# Design review: an antibody Fv against a MoaD/ThiS family protein

The target is a MoaD/ThiS family protein from unclassified Anaerolineae.

Target sequence: MNVNFYATLRLITGKKTVSLDHLPDGVTVREVLEECFKLYPALRAELMKNDQEMLGHVHFFVNGRDVPYLPDVLETRISRSDKLDVFPAVGGGSGWGNGW

Starting Fv, numbered sequentially along each chain: VH: QVQLVQSGAEVKETGESLNISCKVSGNGFNAMIFSWVRQMPGNGLEWMGRIRVRDSKTNYRPSFQGHVTISADKSTSTAYLQWRSLKASDTAMYYCARISKWLSASGTIIELFDIWGQGTMVTVSS VL: EIVMTQSPLTLPVTPGAPASISCRSSQSLVDSNGDNYLDWYLQKPGQSPQLLIYLASNRFSGVPDRFSGSGSGTDFTLKISRVEAEDVGVYYCMQAYSGYDFGQGTRLEIK

Folding the sequences together gives this model.
Amino acid sequence: MNVNFYATLRLITGKKTVSLDHLPDGVTVREVLEECFKLYPALRAELMKNDQEMLGHVHFFVNGRDVPYLPDVLETRISRSDKLDVFPAVGGGSGWGNGW
Amino acid sequence: QVQLVQSGAEVKETGESLNISCKVSGNGFNAMIFSWVRQMPGNGLEWMGRIRVRDSKTNYRPSFQGHVTISADKSTSTAYLQWRSLKASDTAMYYCARISKWLSASGTIIELFDIWGQGTMVTVSS
Amino acid sequence: EIVMTQSPLTLPVTPGAPASISCRSSQSLVDSNGDNYLDWYLQKPGQSPQLLIYLASNRFSGVPDRFSGSGSGTDFTLKISRVEAEDVGVYYCMQAYSGYDFGQGTRLEIK
């Protein structure tokens, strides 16, 4: 499965897309994140508040839907065909019609 | 899943205070953003204001600024809409709705009203 | 505040026929990326509103493909290719470009 990283996260990964082809269908978002942290340890501080929660304003999208809004949050099960997009916390912005 | 369960119908008199609630079942309350939407009898939908739970930041439609207060309680996973002094024109159905984040095909993060409560009818007699 | 104007306000439709609802905004809803911040909601009788279409043309999860949206800038259209009895209700456009403003609603009726 593929995980796409955006903005300053690419400075850590060196590329947009990280492939995790060894992970089976049905792994959780948490398990995907932990595999990413094994490959790129500096990602953990950019994405996690603690072992239980992601940082505020960090986004992990599963097929365009942000994980905190999914019923199972980090325990959400992933298919190999799912589109995974990860965004860092981004400070400051004034265009509030399309976000805050 | 996630459900928004609103408090029951209210019958009040002008000048009374009122607090109606929107309780979230499920996980993730701290990351959520909630709006309140008014629907006056026989009329359409009107956005009133919103709260981002994480930091309690609120935004109001100007016509509601100072008339209502929107708040949230993390310990009970509940959002609130409050009046200090009701008017007869406050007679309406009130919906809470979750604003969720979505990634567009163009790579823009957008906000969608994806889950709505069942509504709370408020009747204010003069 | 952006004024959202829908037409018609009442739309009687024969079952199986197509339906078309117009929504116009008092200012452009398109951003520099070409995204149009116009969403469509349906409120069925006695129910809460539900999201149908976002960013002018994208169907929300679980929405039947007989619903489609189009338009750009200030002019938007919701179409139902073949109206079913379950489609009865009030349709609202909403701008999300700057704050949130709903249109006045279009009541779809089966005749």

All structures and outcomes here come from computed predictions, not from measurements.

## 1. VH G28N and K101V

In the starting design, VH G28 in CDR-H1 only grazes target P68 and V73. VH K101 in CDR-H3 lies against target H59, D66 and Y69, with a backbone hydrogen bond to D66. The candidate is expected to be a stronger binder and becomes the running best.

VH N28 hydrogen-bonds to the target P68 backbone and rests against V73. VH V101 keeps the backbone bond and reaches target F61. The added bond or valine's fit among aromatic rings could explain the gain, but neither mutation is tested alone.

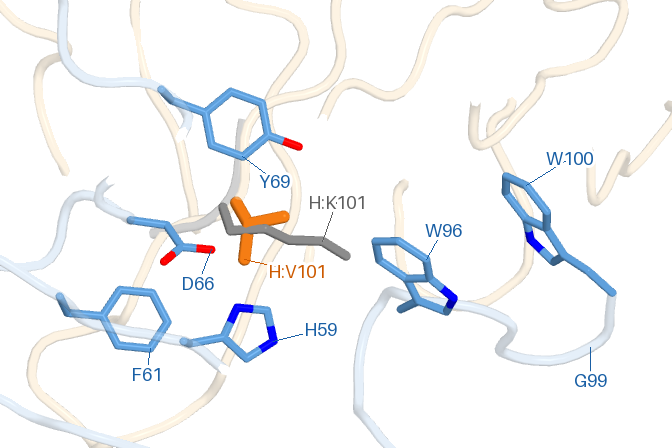
VH K101V, with the old side chain gray, the new one orange, and target residues including H59, F61, D66 and Y69 blue. These views use one predicted model apiece and draw its polar contacts as dashes; the text goes by what most predictions agree on, which may be fewer bonds.

## 2. VH M32Q

VH M32 in CDR-H1 makes only marginal contact with target Y69. Glutamine here is expected to enhance affinity and is carried forward.

VH Q32 sits against target Y69 and hydrogen-bonds to the P68 backbone. Its amide probably supplies a donor that methionine lacks.

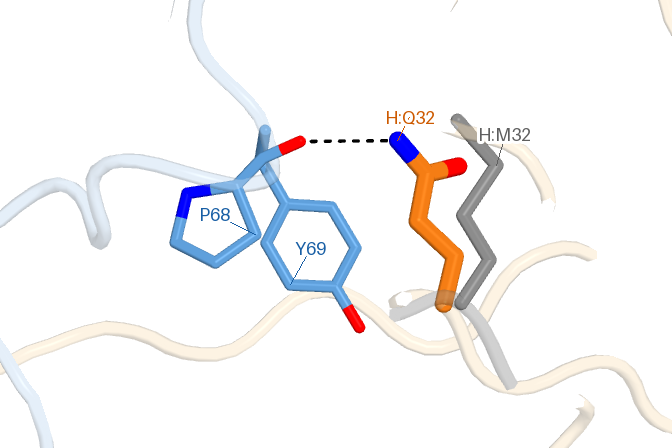
VH M32Q beside target P68 and Y69.

## 3. VH L103I

VH L103 in CDR-H3 nestles among target F61, G64, D85 and F87, bonding backbone to backbone with G64. Predicted binding is much weaker with isoleucine, so leucine stays.

The local contacts persist, while VH D114 gains a salt bridge to target R65 and VH N59 loses target W100. These changes do not explain so large a drop. Isoleucine branches closer to the backbone and may fit less well.

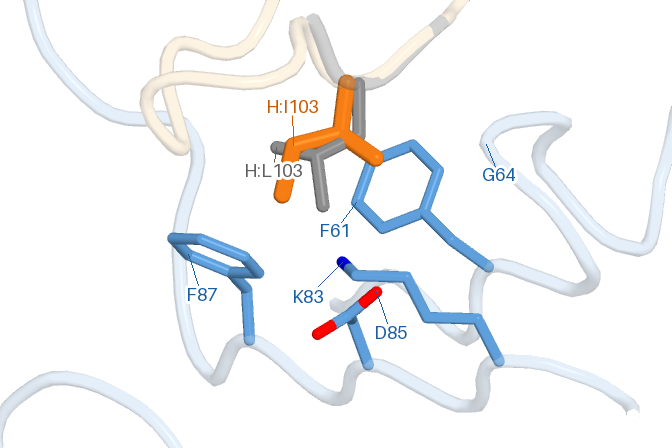
VH L103I among target F61, G64, D85 and F87.

## 4. VH N27Q and R98V

VH N27 in CDR-H1 hydrogen-bonds to the target P71 backbone. VH R98 in CDR-H3 leans on target Y69, near the likewise positive R65. This pair comes out behind in the prediction and is dropped.

Neither new residue holds a steady contact. VH N28 loses target P68 and V73, and VH S100 loses target Y69, although VH N30 and Q32 gain contacts nearby. Disturbing this network plausibly outweighs any relief of charge repulsion, with each mutation's share unknown.

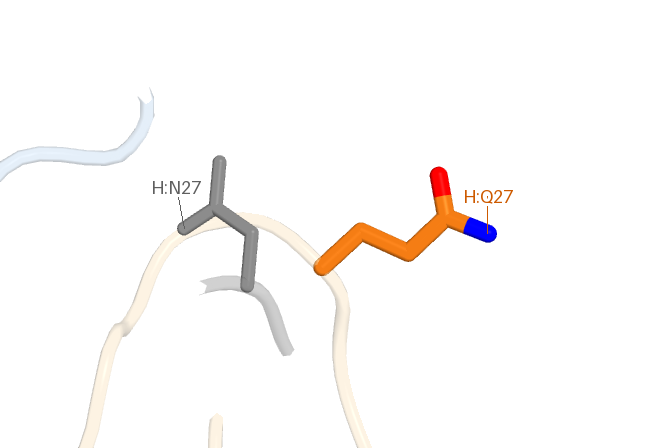
VH N27Q, with the old binder laid onto the new pose and no target residue close enough to draw.

## 5. VH R54S and G107N, VL Y100F

VH R54 in CDR-H2 contacts target G56, VH G107 in CDR-H3 skims target F87, and VL Y100 in CDR-L3 rests on target W96. Predicted binding is stronger, and all three mutations join the running best.

VH N107 lies against target Y6 and hydrogen-bonds to K83. VL F100 meets target N98, while VH S54 only brushes target K49 and G56. The added reach of CDR-H3 is a plausible cause, though the gain belongs to the set.

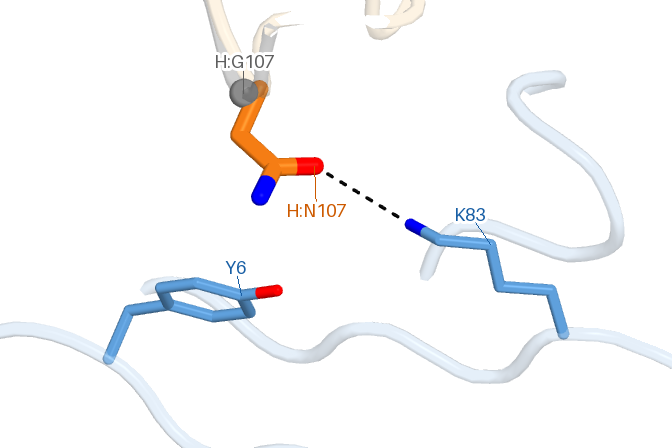
VH G107N with target Y6 and K83.

## 6. VH A31N, I51F and N107D

VH A31 in CDR-H1 touches target P68, VH I51 in CDR-H2 has no steady contact, and VH N107 engages target Y6 and K83. Predicted binding is about the same, and the running best stands.

The pose shifts, with VH N31 still on target P68 and VH F51 grazing target W100. VH D107 hydrogen-bonds to target Y6 and forms a salt bridge with K83, but repulsion from nearby target D85 may cancel the benefit.

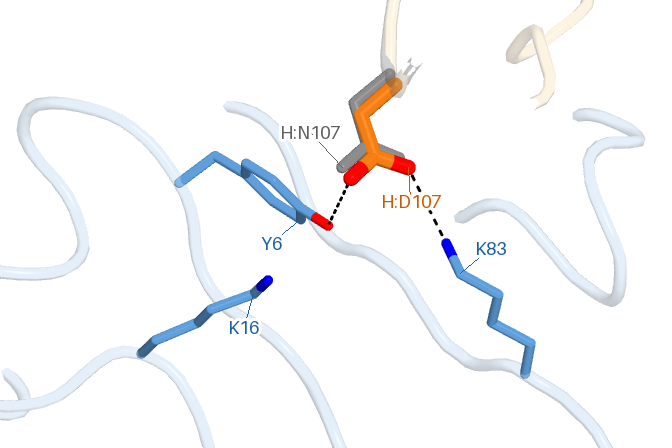
VH N107D with target Y6, K16 and K83.

## 7. VH W102Y and F113I, VL Y97F

In CDR-H3, VH W102 lies against target R65 and VH F113 has no stable contact. VL Y97 in CDR-L3 just reaches target N98. The candidate comes out level in the prediction and is not adopted.

The replacements behave like the originals, while VH W47 picks up target W96 and VH I109 picks up target H59. A smaller aromatic ring seems adequate beside target R65.

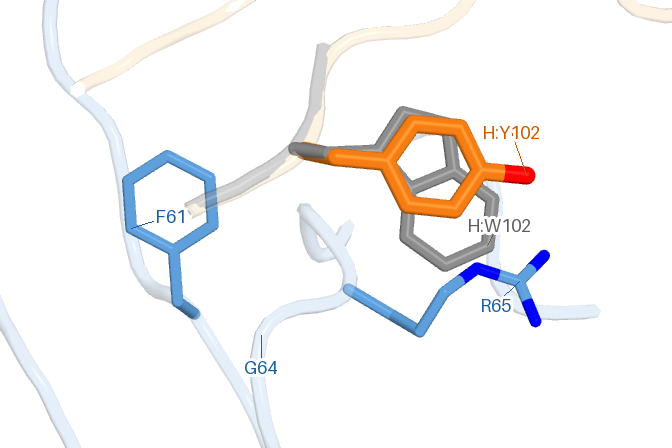
VH W102Y near target F61, G64 and R65.

## 8. VH N27R

This mutation replaces the asparagine that hydrogen-bonds to the target P71 backbone. It is expected to leave affinity essentially unchanged, so VH N27 remains.

VH R27 forms a salt bridge with target D72 instead, apparently trading one polar interaction for another of similar worth.

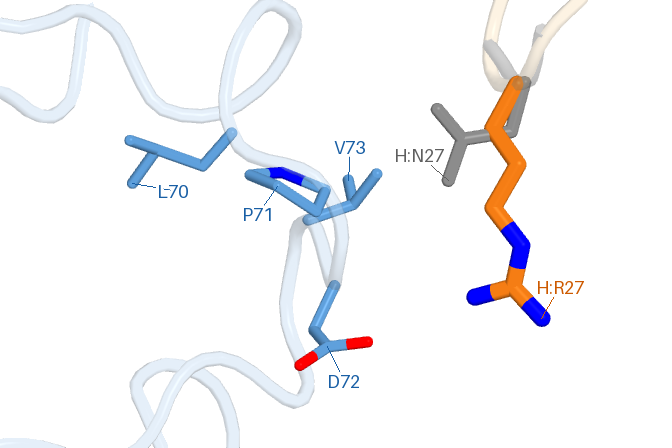
VH N27R alongside target L70, P71, D72 and V73.

## 9. VL S98R

VL S98 in CDR-L3 has only a glancing contact with target N98. The prediction puts the candidate level with the running best, which is retained.

VL R98 finds no steady partner, suggesting that this position contributes little.

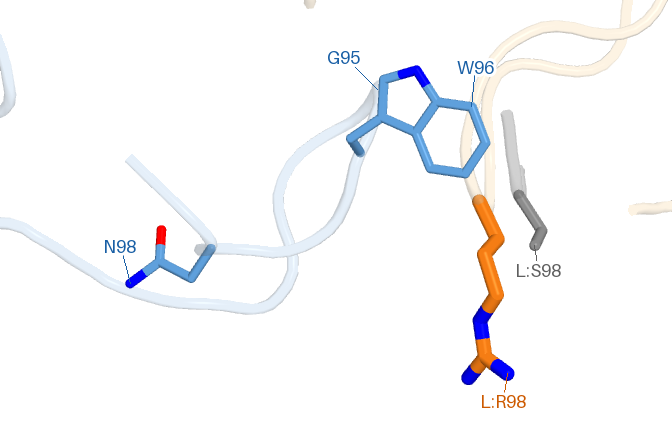
VL S98R with target G95, W96 and N98.

## 10. VH R52S and W102L, VL S98E

VH R52 in CDR-H2 brushes target G56 and H57, VH W102 rests on target R65, and VL S98 grazes target N98. The result is expected to be a weaker binder and is set aside.

VH L102 still meets target R65, VH S52 skims target H57, and VL E98 skims target G95. Other contacts appear, including a hydrogen bond from VH D55 to target H57, so the contacts leave the decline unexplained. Losing an aromatic face against arginine is one possibility, but that change is not isolated.

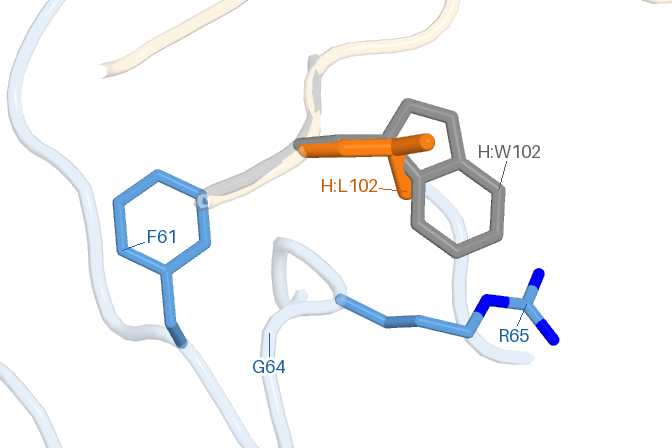
VH W102L near target F61, G64 and R65.

## 11. VH S100T and L103I

VH S100 in CDR-H3 touches target Y69, and VH L103 sits among target F61, G64, D85 and F87. The pair comes out far behind in the prediction, and neither mutation is kept.

VH T100 preserves its contact, while VH I103 keeps the backbone bond but loses target D85. Given candidate 3, isoleucine is probably sufficient to cause the drop.

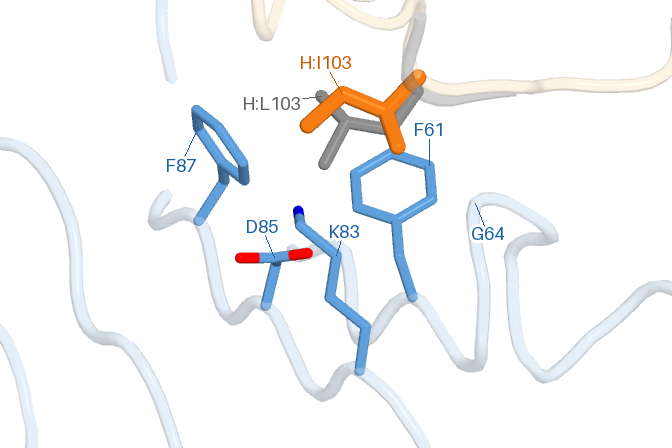
VH L103I with target F61, G64, K83, D85 and F87.

## 12. VH K57R, VL S98N

VH K57 in CDR-H2 has no lasting contact in the running best, and VL S98 scarcely reaches target N98. Predicted affinity hardly moves, leaving the running best in place.

VH R57 touches target S94 and hydrogen-bonds to its backbone, while VL N98 has no steady partner. A bond to this glycine-rich, probably flexible tail may be worth little.

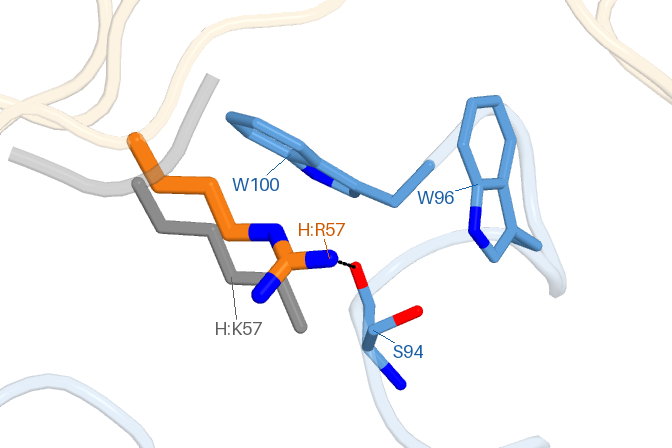
VH K57R with target S94, W96 and W100.

## 13. VH N59F

VH N59 in CDR-H2 lies against target W100. Phenylalanine is expected to reduce affinity and is not carried forward.

VH F59 contacts both target W96 and W100, but the pose shifts. VH I33 loses its backbone hydrogen bond to target Y69, and VH N107 no longer rests on target Y6. The extra aromatic contact seems to come at the expense of more useful interactions.

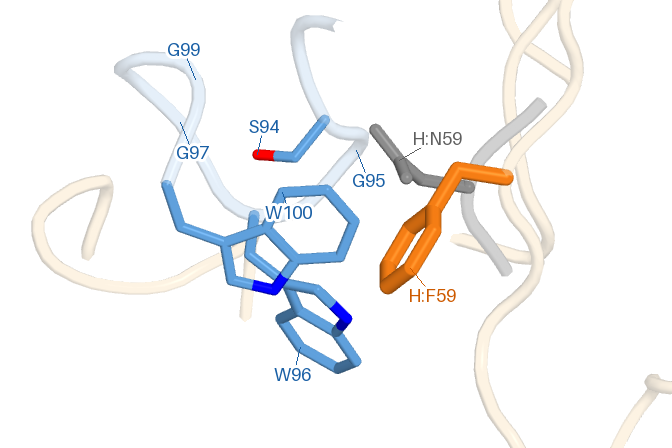
VH N59F with target residues including W96 and W100.

## 14. VH K57R and I109N

VH K57 lacks a steady partner, whereas VH I109 in CDR-H3 covers target F61 and F87. Together the mutations are expected to reduce affinity sharply, and both are discarded.

VH N109 retains only target F61, VH V101 no longer lies against target D66, and VH R57 reaches target G92 and W100. Since VH K57R is tolerated in candidate 12, the likelier cause is a polar amide on the aromatic patch, though VH I109N is not tested alone.

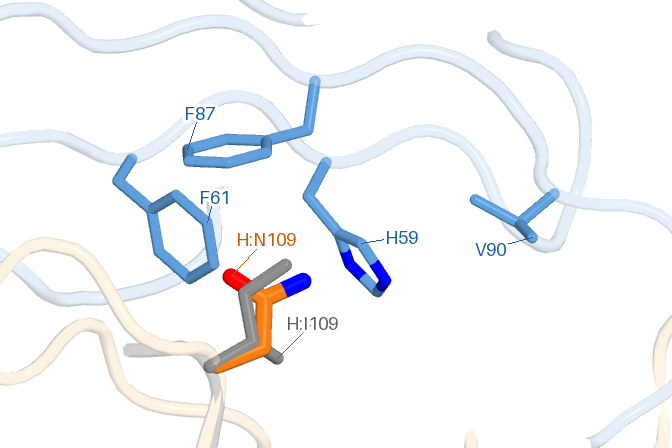
VH I109N with target H59, F61, F87 and V90.

## 15. VH A31L and L103D

VH A31 touches target P68, and VH L103 occupies the patch formed by target F61, G64, D85 and F87. Predicted binding is far weaker, and the running best is unchanged.

The complex cannot be modelled reliably, so the new contacts are unknown. Aspartate would plausibly be unfavorable between aromatic rings and beside target D85, but the bulkier VH L31 may also contribute.

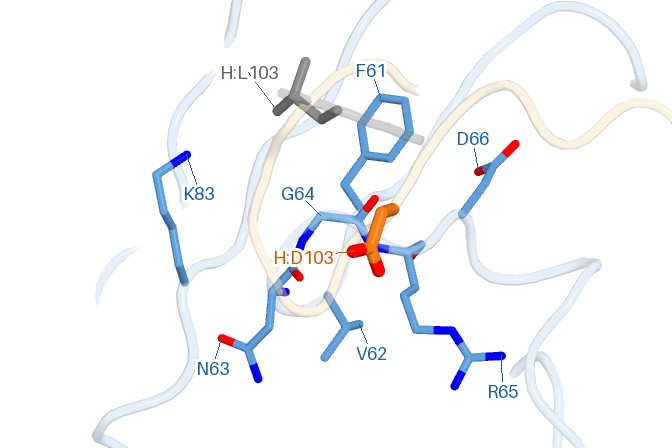
VH L103D, with the variant laid onto the earlier design's pose, near target F61, G64, R65 and K83.

## The overall best and what the predictions favor

Candidate 5 is the overall best, carrying VH G28N, M32Q, R54S, K101V and G107N with VL Y100F. It is expected to be a far stronger binder than the start, and its interface is predicted with confidence.

Final sequence: VH: QVQLVQSGAEVKETGESLNISCKVSGNNFNAQIFSWVRQMPGNGLEWMGRIRVSDSKTNYRPSFQGHVTISADKSTSTAYLQWRSLKASDTAMYYCARISVWLSASNTIIELFDIWGQGTMVTVSS VL: EIVMTQSPLTLPVTPGAPASISCRSSQSLVDSNGDNYLDWYLQKPGQSPQLLIYLASNRFSGVPDRFSGSGSGTDFTLKISRVEAEDVGVYYCMQAYSGFDFGQGTRLEIK

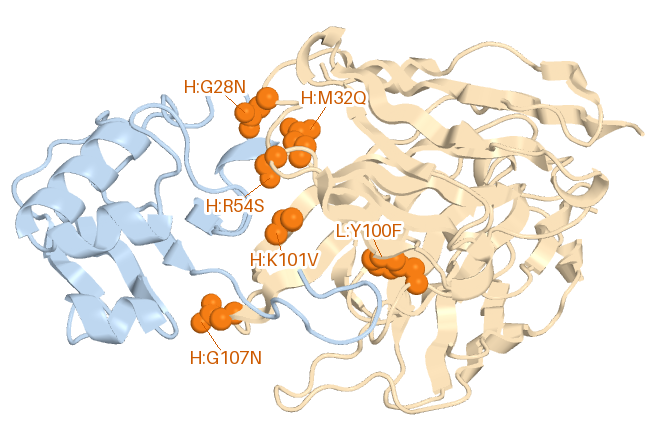
The final complex, with the target pale blue, the binder pale orange, and side chains that differ from the start as orange spheres.

The predictions favor aliphatic CDR-H3 side chains over target F61 and F87, supplied by VH V101, L103 and I109, with backbone hydrogen bonds to target G64 and D66. Shape appears to matter most at VH 103, where even isoleucine is costly.

Along target P68 to V73, they favor CDR-H1 amides that bond to the backbone, as VH N27, N28 and Q32 do, although arginine serves about equally at VH 27. VH R98 and S100 support target Y69. More tentatively, they favor an aromatic ring at VH 102 against target R65 and a polar residue at VH 107 reaching target Y6 and K83.

The predictions argue against polar or charged replacements at VH 103 and 109, a bulky ring at VH 59, and combining VH N27Q with R98V. Extra contacts with the target's tail show no clear predicted benefit of their own.